The target is a bacterial ribosomal subunit interface protein, possibly a single domain of it. The site spans two helices, a strand and nearby loops, where lysines and acidic residues mix with tyrosines and histidines.

Target sequence: MIININAKGVDLTEALKKYVTEKVESLQKFYENIQQADIEIGKRSEHHNKGKIFYTKVNLFVPSTTVRMEKDAEDLYKSIDKAKDHLKVELEKMKEKQRQTDREEIRDNKEYCLEDEY

Starting antibody Fv: VH: EVQLVESGGGLVQPGGSLRLSCAASGFTFSGYSMNWVRQAPGKGLEWVGEIRYELNSYTTHYAESVKGRFTISRDDSKNSLYLQMNSLKTEDTAVYYCARDKTGPDLSSDSDGDSAPWGQGTTVTVSS VL: DIVMTQTPLSLSVTPGQPASISCKSSQSVGLSDDDIDLNWVLQKPGQSPQRLIYEVPLRFSGVPDRFSGSGSGTDFTLKISRVEAEDVGVYYCMQDFDLPTFGQGTKLEIK

H: and L: mark the binder's heavy and light chains, each numbered sequentially, and unprefixed residues belong to the target. All structures and outcomes here are computed, and none has been confirmed by experiment. Each round is compared with the parent sequence, the best design up to that point.

## Round 1

H:Asp106Pro + L:Phe97Tyr is predicted to improve binding. H:Asp106 has no stable partner, whereas the proline rests against Tyr19 and Tyr77, plausibly a better match for aromatic rings. L:Tyr97 trades the phenylalanine's contacts with Lys50 and Lys52 for packing and a backbone hydrogen bond with His48.

The pose also shifts, bringing H:Arg52 to Lys50 and breaking H:Lys102's salt bridges to Asp81 and Asp85. Neither swap can be credited alone, and both enter the parent sequence.

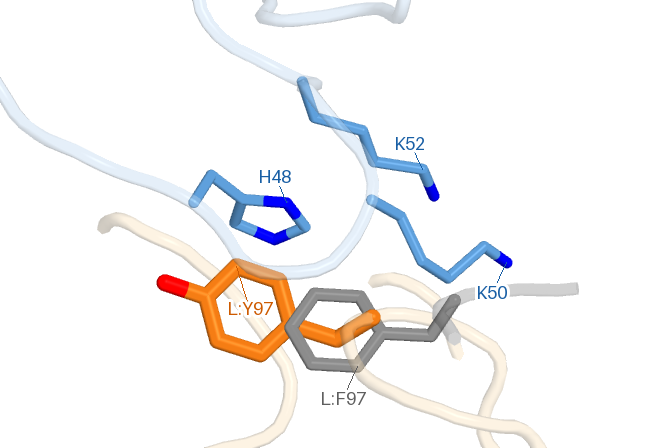
L:Phe97Tyr near His48, Lys50 and Lys52, with the old side chain gray, the new one orange and target residues blue. The close-ups each come from a single predicted structure, whose polar contacts are dashed; the text counts only contacts that most of the models share.

## Round 2

With H:Leu107Val + L:Leu58Arg, computed binding goes down sharply. In the parent sequence, H:Leu107 lies against Tyr19 and L:Leu58 against Asp85, His86 and Val89. Shortening one and charging the other could spoil that packing, but the variant has no reliable pose to inspect. Both leucines stay.

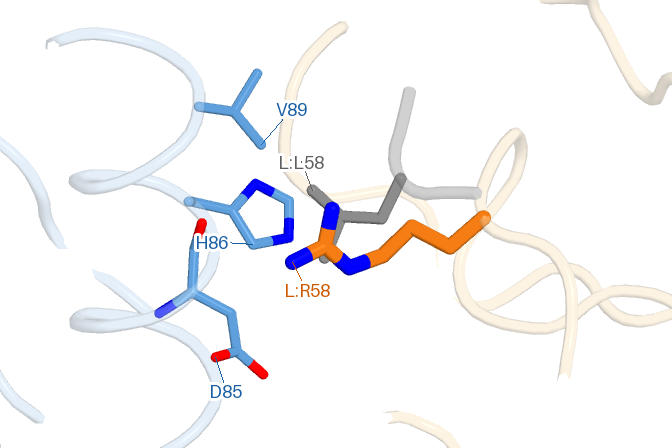
L:Leu58Arg with the target's Asp85, His86 and Val89.

## Round 3

H:Asn56Ser leaves computed binding about level. The asparagine only grazes Glu74, while the serine hydrogen-bonds to Asp75. H:Arg52 stops packing against Lys50, which may offset that gain. The swap is not kept.

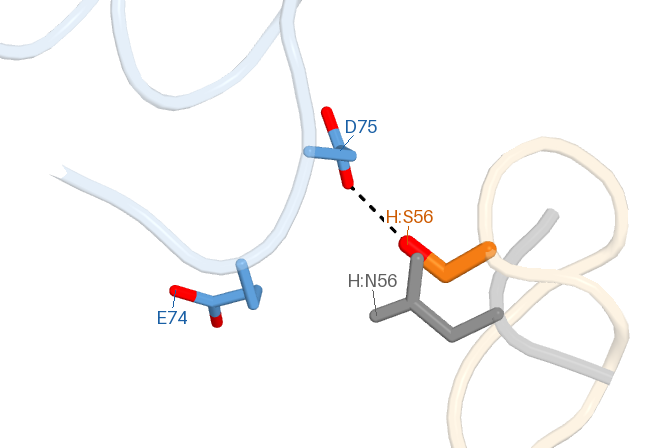
H:Asn56Ser beside Glu74 and Asp75.

## Round 4

Computed binding goes up with H:Asp112Arg. The aspartate in CDR-H3 sits near another negative charge, Asp85. Arginine forms a salt bridge with that residue and lies along Asp81, Lys82 and Asp85 on the helix. Turning repulsion into attraction is the likely benefit, and the swap joins the parent sequence.

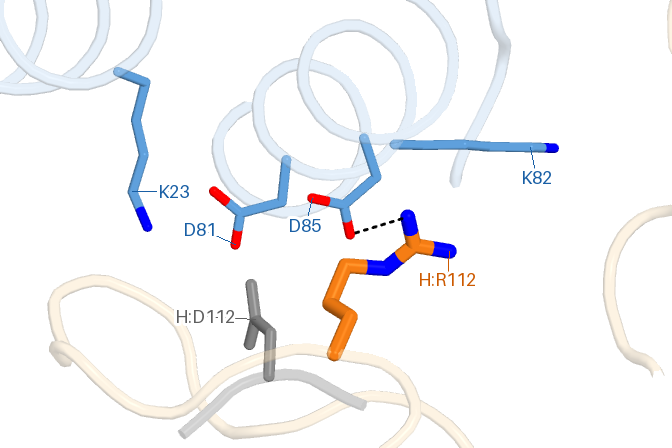
H:Asp112Arg with Lys23, Asp81, Lys82 and Asp85.

## Round 5

L:Asp35Glu + L:Tyr97Glu makes little difference to predicted binding. L:Asp35 forms salt bridges with Lys71 and Lys82, but the longer glutamate merely brushes Glu70 and Lys71. L:Glu97 hydrogen-bonds to His48 without the tyrosine's packing. The contacts don't explain why these losses are tolerated. Neither swap is adopted.

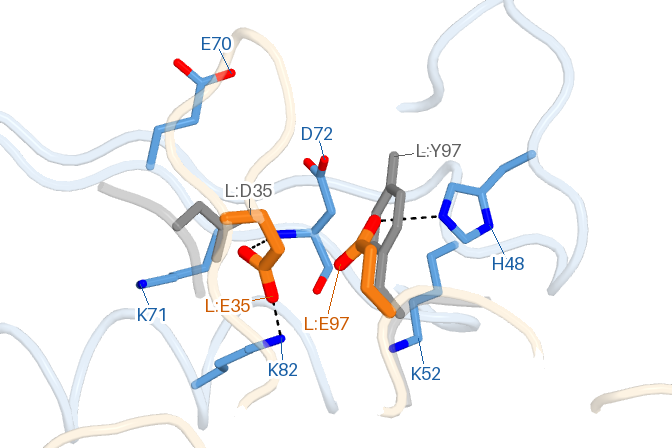
L:Asp35Glu + L:Tyr97Glu among His48, Lys52, Glu70, Lys71, Asp72 and Lys82.

## Round 6

L:Leu31Asp + L:Pro57Gln is predicted to impair binding severely. L:Leu31 covers Arg44 and Asp72, while the aspartate, perhaps repelled by Asp72, only skims His48. L:Gln57 exchanges a faint His86 contact for packing on Val89 and a hydrogen bond to Lys93. Elsewhere, heavy-chain contacts with Glu74 are lost, as is the salt bridge from H:Asp101 to Lys78. The losses apparently dominate, and the pair is dropped.

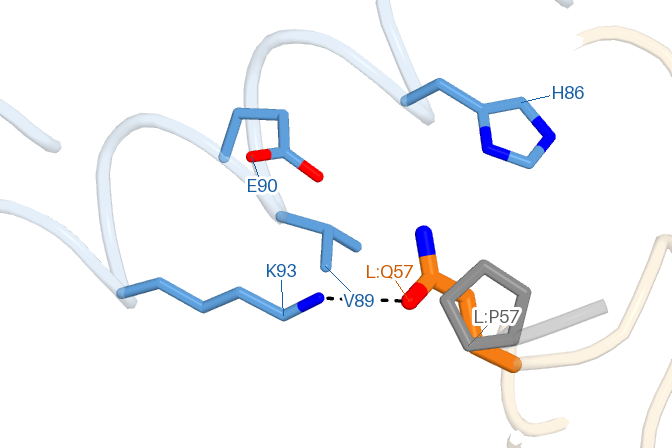
L:Pro57Gln with His86, Val89, Glu90 and Lys93.

## Round 7

Computed binding holds steady with H:Leu55Arg + L:Tyr97Leu. H:Leu55 hardly reaches Tyr77, whereas the arginine pairs with Asp75. L:Leu97 settles against Asn49, giving up the tyrosine's hold on His48. H:Glu50 and L:Asp96 gain salt bridges to Lys50, but other loop contacts disappear, so the changes may cancel. The parent sequence stands.

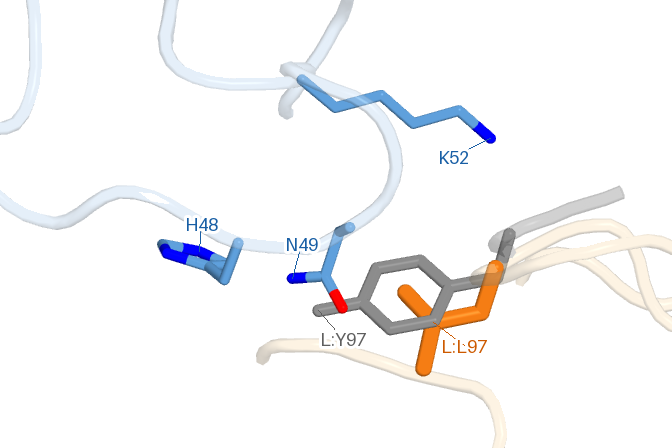
L:Tyr97Leu near His48, Asn49 and Lys52.

## Round 8

H:Tyr53Asp + L:Pro57Asn sends computed binding far down. H:Tyr53 hydrogen-bonds to Asp75 and leans on Lys78, while L:Pro57 scarcely meets His86. An aspartate would remove the ring and put a like charge near Asp75, but with two swaps and no trustworthy model of the complex, that is conjecture. Both are discarded.

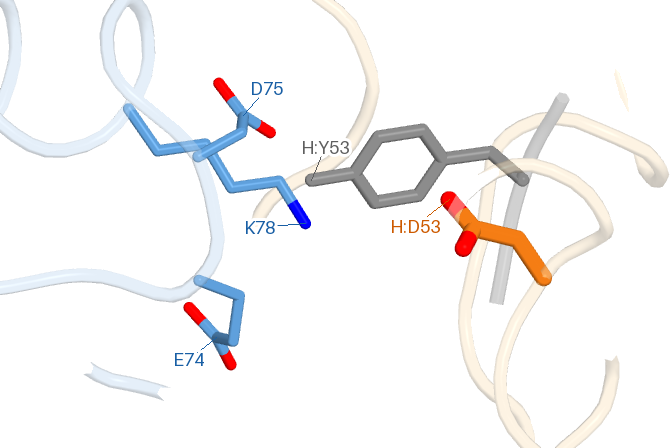
H:Tyr53Asp with Glu74, Asp75 and Lys78.

## Round 9

H:Arg52Lys is predicted to impair binding. Lysine preserves the hydrogen bond to the Lys50 backbone and the packing on Glu74, and even adds a salt bridge to Glu74. The contacts therefore don't account for the decline. Arginine stays.

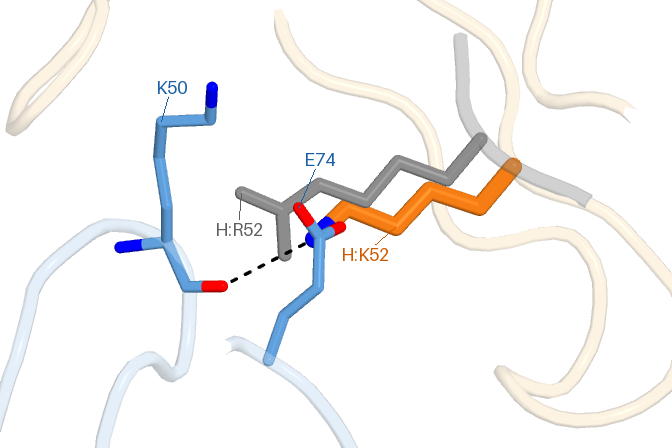
H:Arg52Lys beside Lys50 and Glu74.

## Round 10

L:Val56Leu has essentially no effect on computed binding. Either side chain makes only glancing contact with His86, so the extra carbon probably finds nothing to fill. Valine is retained.

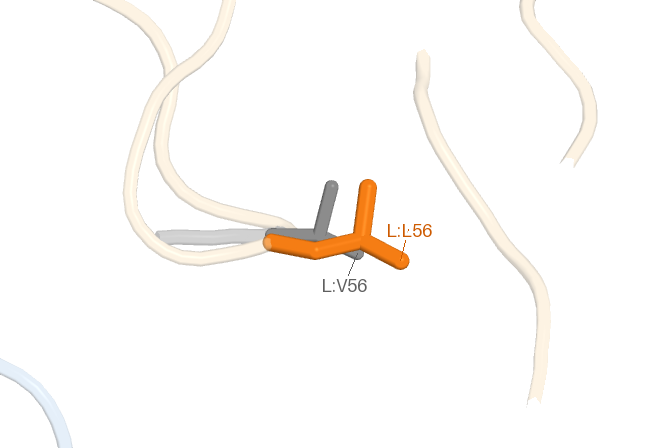
L:Val56Leu, with no target residue near enough to draw.

## Round 11

With H:Asn56Leu + H:Arg112Trp, computed binding goes down steeply. H:Leu56 rests on Glu74 but cannot reproduce the hydrogen bond that the asparagine now makes to its backbone. H:Trp112 just brushes Asp85, losing the arginine's salt bridge and helix packing. Hydrophobic bulk seems a poor substitute for these polar contacts, though each swap's share is unknown. Neither is kept.

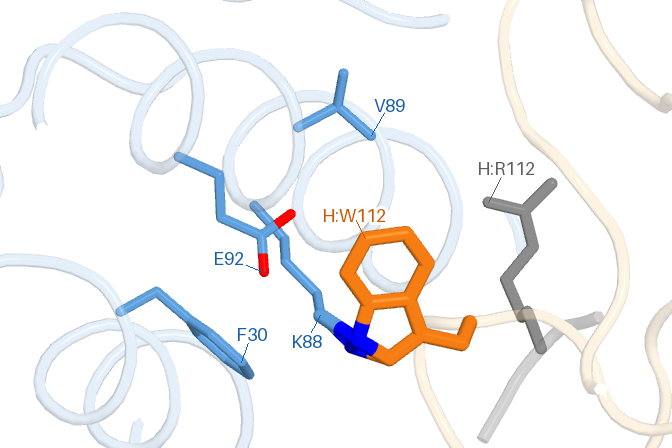
H:Arg112Trp, with the old binder overlaid on the new pose, near Phe30, Lys88, Val89 and Glu92.

## Round 12

L:Asp96Gln + L:Leu99Gln is predicted to impair binding. L:Gln96 keeps a backbone hydrogen bond to Lys52 but loses the one to Lys50, and L:Gln99 is as marginal at Lys50 as the leucine. Salt bridges from H:Asp101 to Lys78 and L:Asp37 to Lys82 also break. Removing negative charge near so many lysines may contribute. The parent sequence is unchanged.

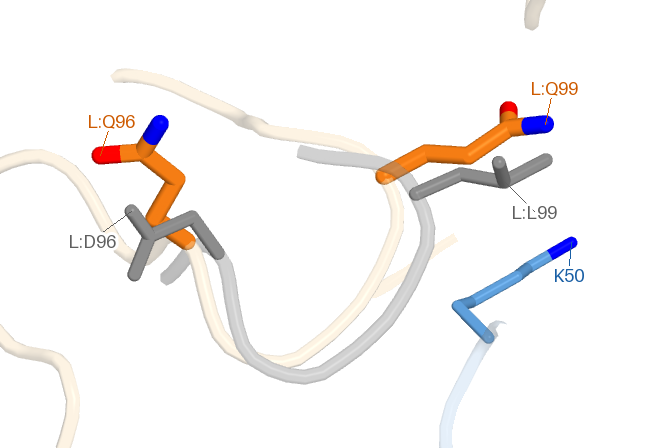
L:Asp96Gln + L:Leu99Gln around Lys50.

## Round 13

After L:Asp98Tyr, computed binding is about the same. The aspartate touches and hydrogen-bonds to Asn49, while the tyrosine lies against both His48 and Asn49 without that bond. It looks like an even trade, and the aspartate remains.

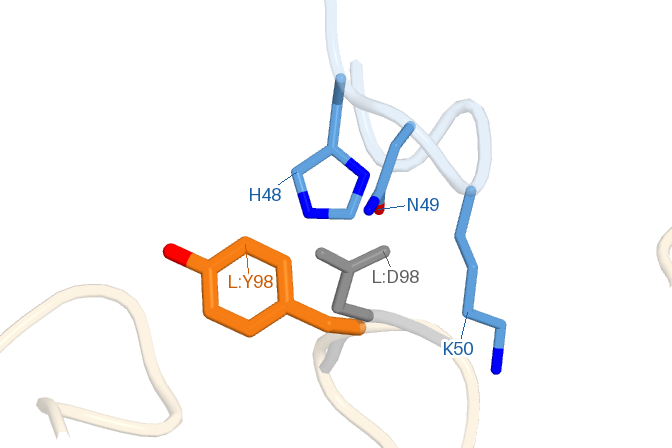
L:Asp98Tyr with His48, Asn49 and Lys50.

## Round 14

Computed binding goes down with H:Asn56Asp + H:Arg112Gly. H:Asp56 lacks the amide's hydrogen-bond donor and loses the Glu74 backbone. Glycine has no side chain to lay along the helix or pair with Asp85. Either loss could matter, as in round 11, and both swaps are rejected.

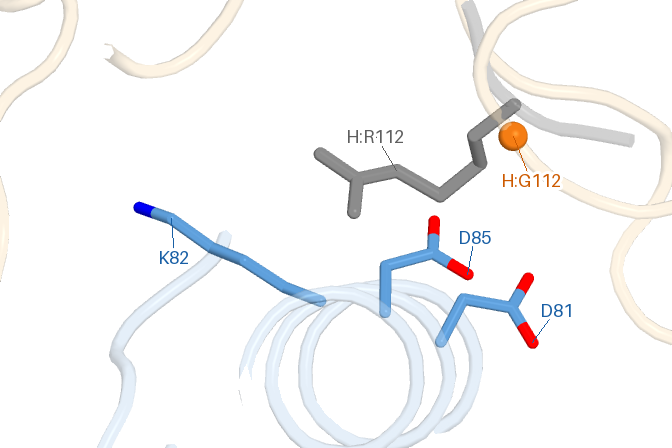
H:Arg112Gly with Asp81, Lys82 and Asp85.

## Round 15

L:Glu55Tyr is predicted to impair binding greatly. The glutamate sits against Lys82 and hydrogen-bonds to His86. Tyrosine touches both, but its bond to His86 involves the backbone, and H:Arg112 loses its Lys82 packing. This spot may need the negative charge or lack room for a ring. Glutamate stays.

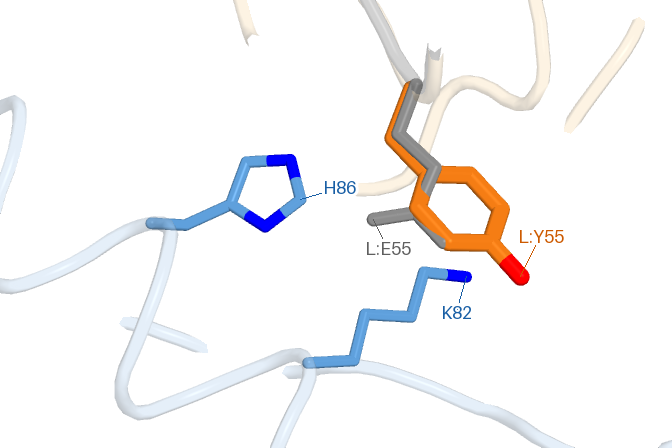
L:Glu55Tyr beside Lys82 and His86.

## Round 16

With L:Leu99Ile + L:Pro100Asp, computed binding goes up. Both old residues hardly reach Lys50. Now the isoleucine packs against it, the aspartate forms a salt bridge with it, and H:Glu50 also pairs with it. This plausibly suits both the lysine's hydrocarbon stem and its charged tip. The swaps are kept together, their separate contributions unknown.

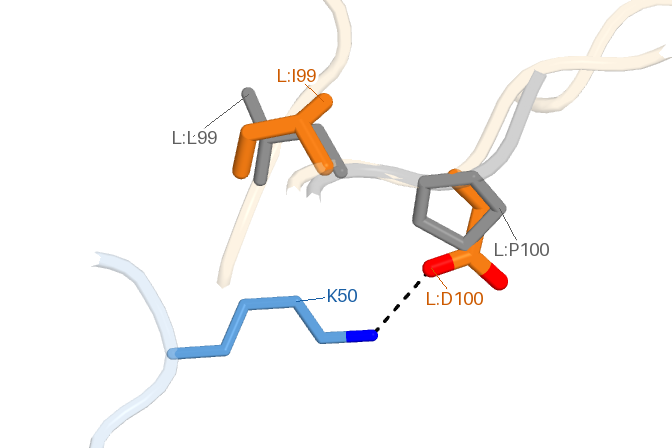
L:Leu99Ile + L:Pro100Asp around Lys50.

## What the predictions favor

The best design carries H:Asp106Pro + H:Asp112Arg + L:Phe97Tyr + L:Leu99Ile + L:Pro100Asp. Its predicted binding is far better than the starting design's, and its interface is modelled with confidence.

Final sequence: VH: EVQLVESGGGLVQPGGSLRLSCAASGFTFSGYSMNWVRQAPGKGLEWVGEIRYELNSYTTHYAESVKGRFTISRDDSKNSLYLQMNSLKTEDTAVYYCARDKTGPPLSSDSRGDSAPWGQGTTVTVSS VL: DIVMTQTPLSLSVTPGQPASISCKSSQSVGLSDDDIDLNWVLQKPGQSPQRLIYEVPLRFSGVPDRFSGSGSGTDFTLKISRVEAEDVGVYYCMQDYDIDTFGQGTKLEIK

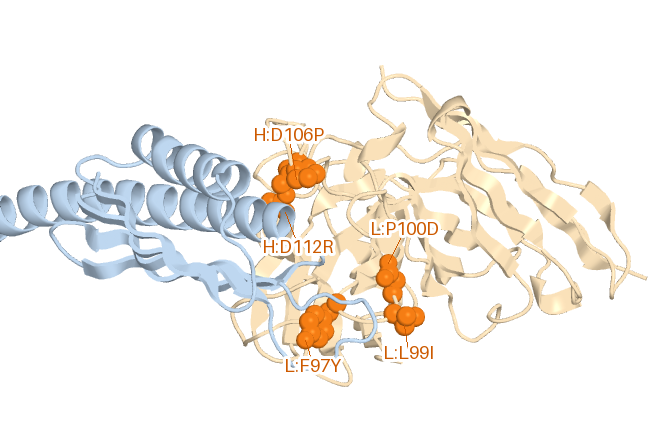
The final complex, with the target pale blue, the binder pale orange and side chains changed from the start as orange spheres.

The predictions favor matching charge locally. Acids face the target's lysines: H:Glu50 and L:Asp100 at Lys50, L:Asp37 at Lys52 and Lys82, and H:Asp101 at Lys78. Near Asp81 and Asp85, the preference is for the long, positive H:Arg112. Single swaps also support H:Arg52 over lysine and L:Glu55 over tyrosine.

Paired swaps give less direct support for nonpolar packing by H:Pro106 on Tyr77, H:Leu107 on Tyr19, L:Leu31 on Arg44 and Asp72, L:Leu58 on His86 and Val89, and L:Ile99 on Lys50. The same caution applies to hydrogen-bond donors near Glu74 and Asp75, namely H:Tyr53 and H:Asn56, where serine can replace the asparagine. L:Val56, L:Tyr97 and L:Asp98 tolerate the replacements tried.

The models argue against placing acids beside the target's acidic patches, charging the packing leucines, or exchanging well-placed polar side chains for hydrophobic bulk.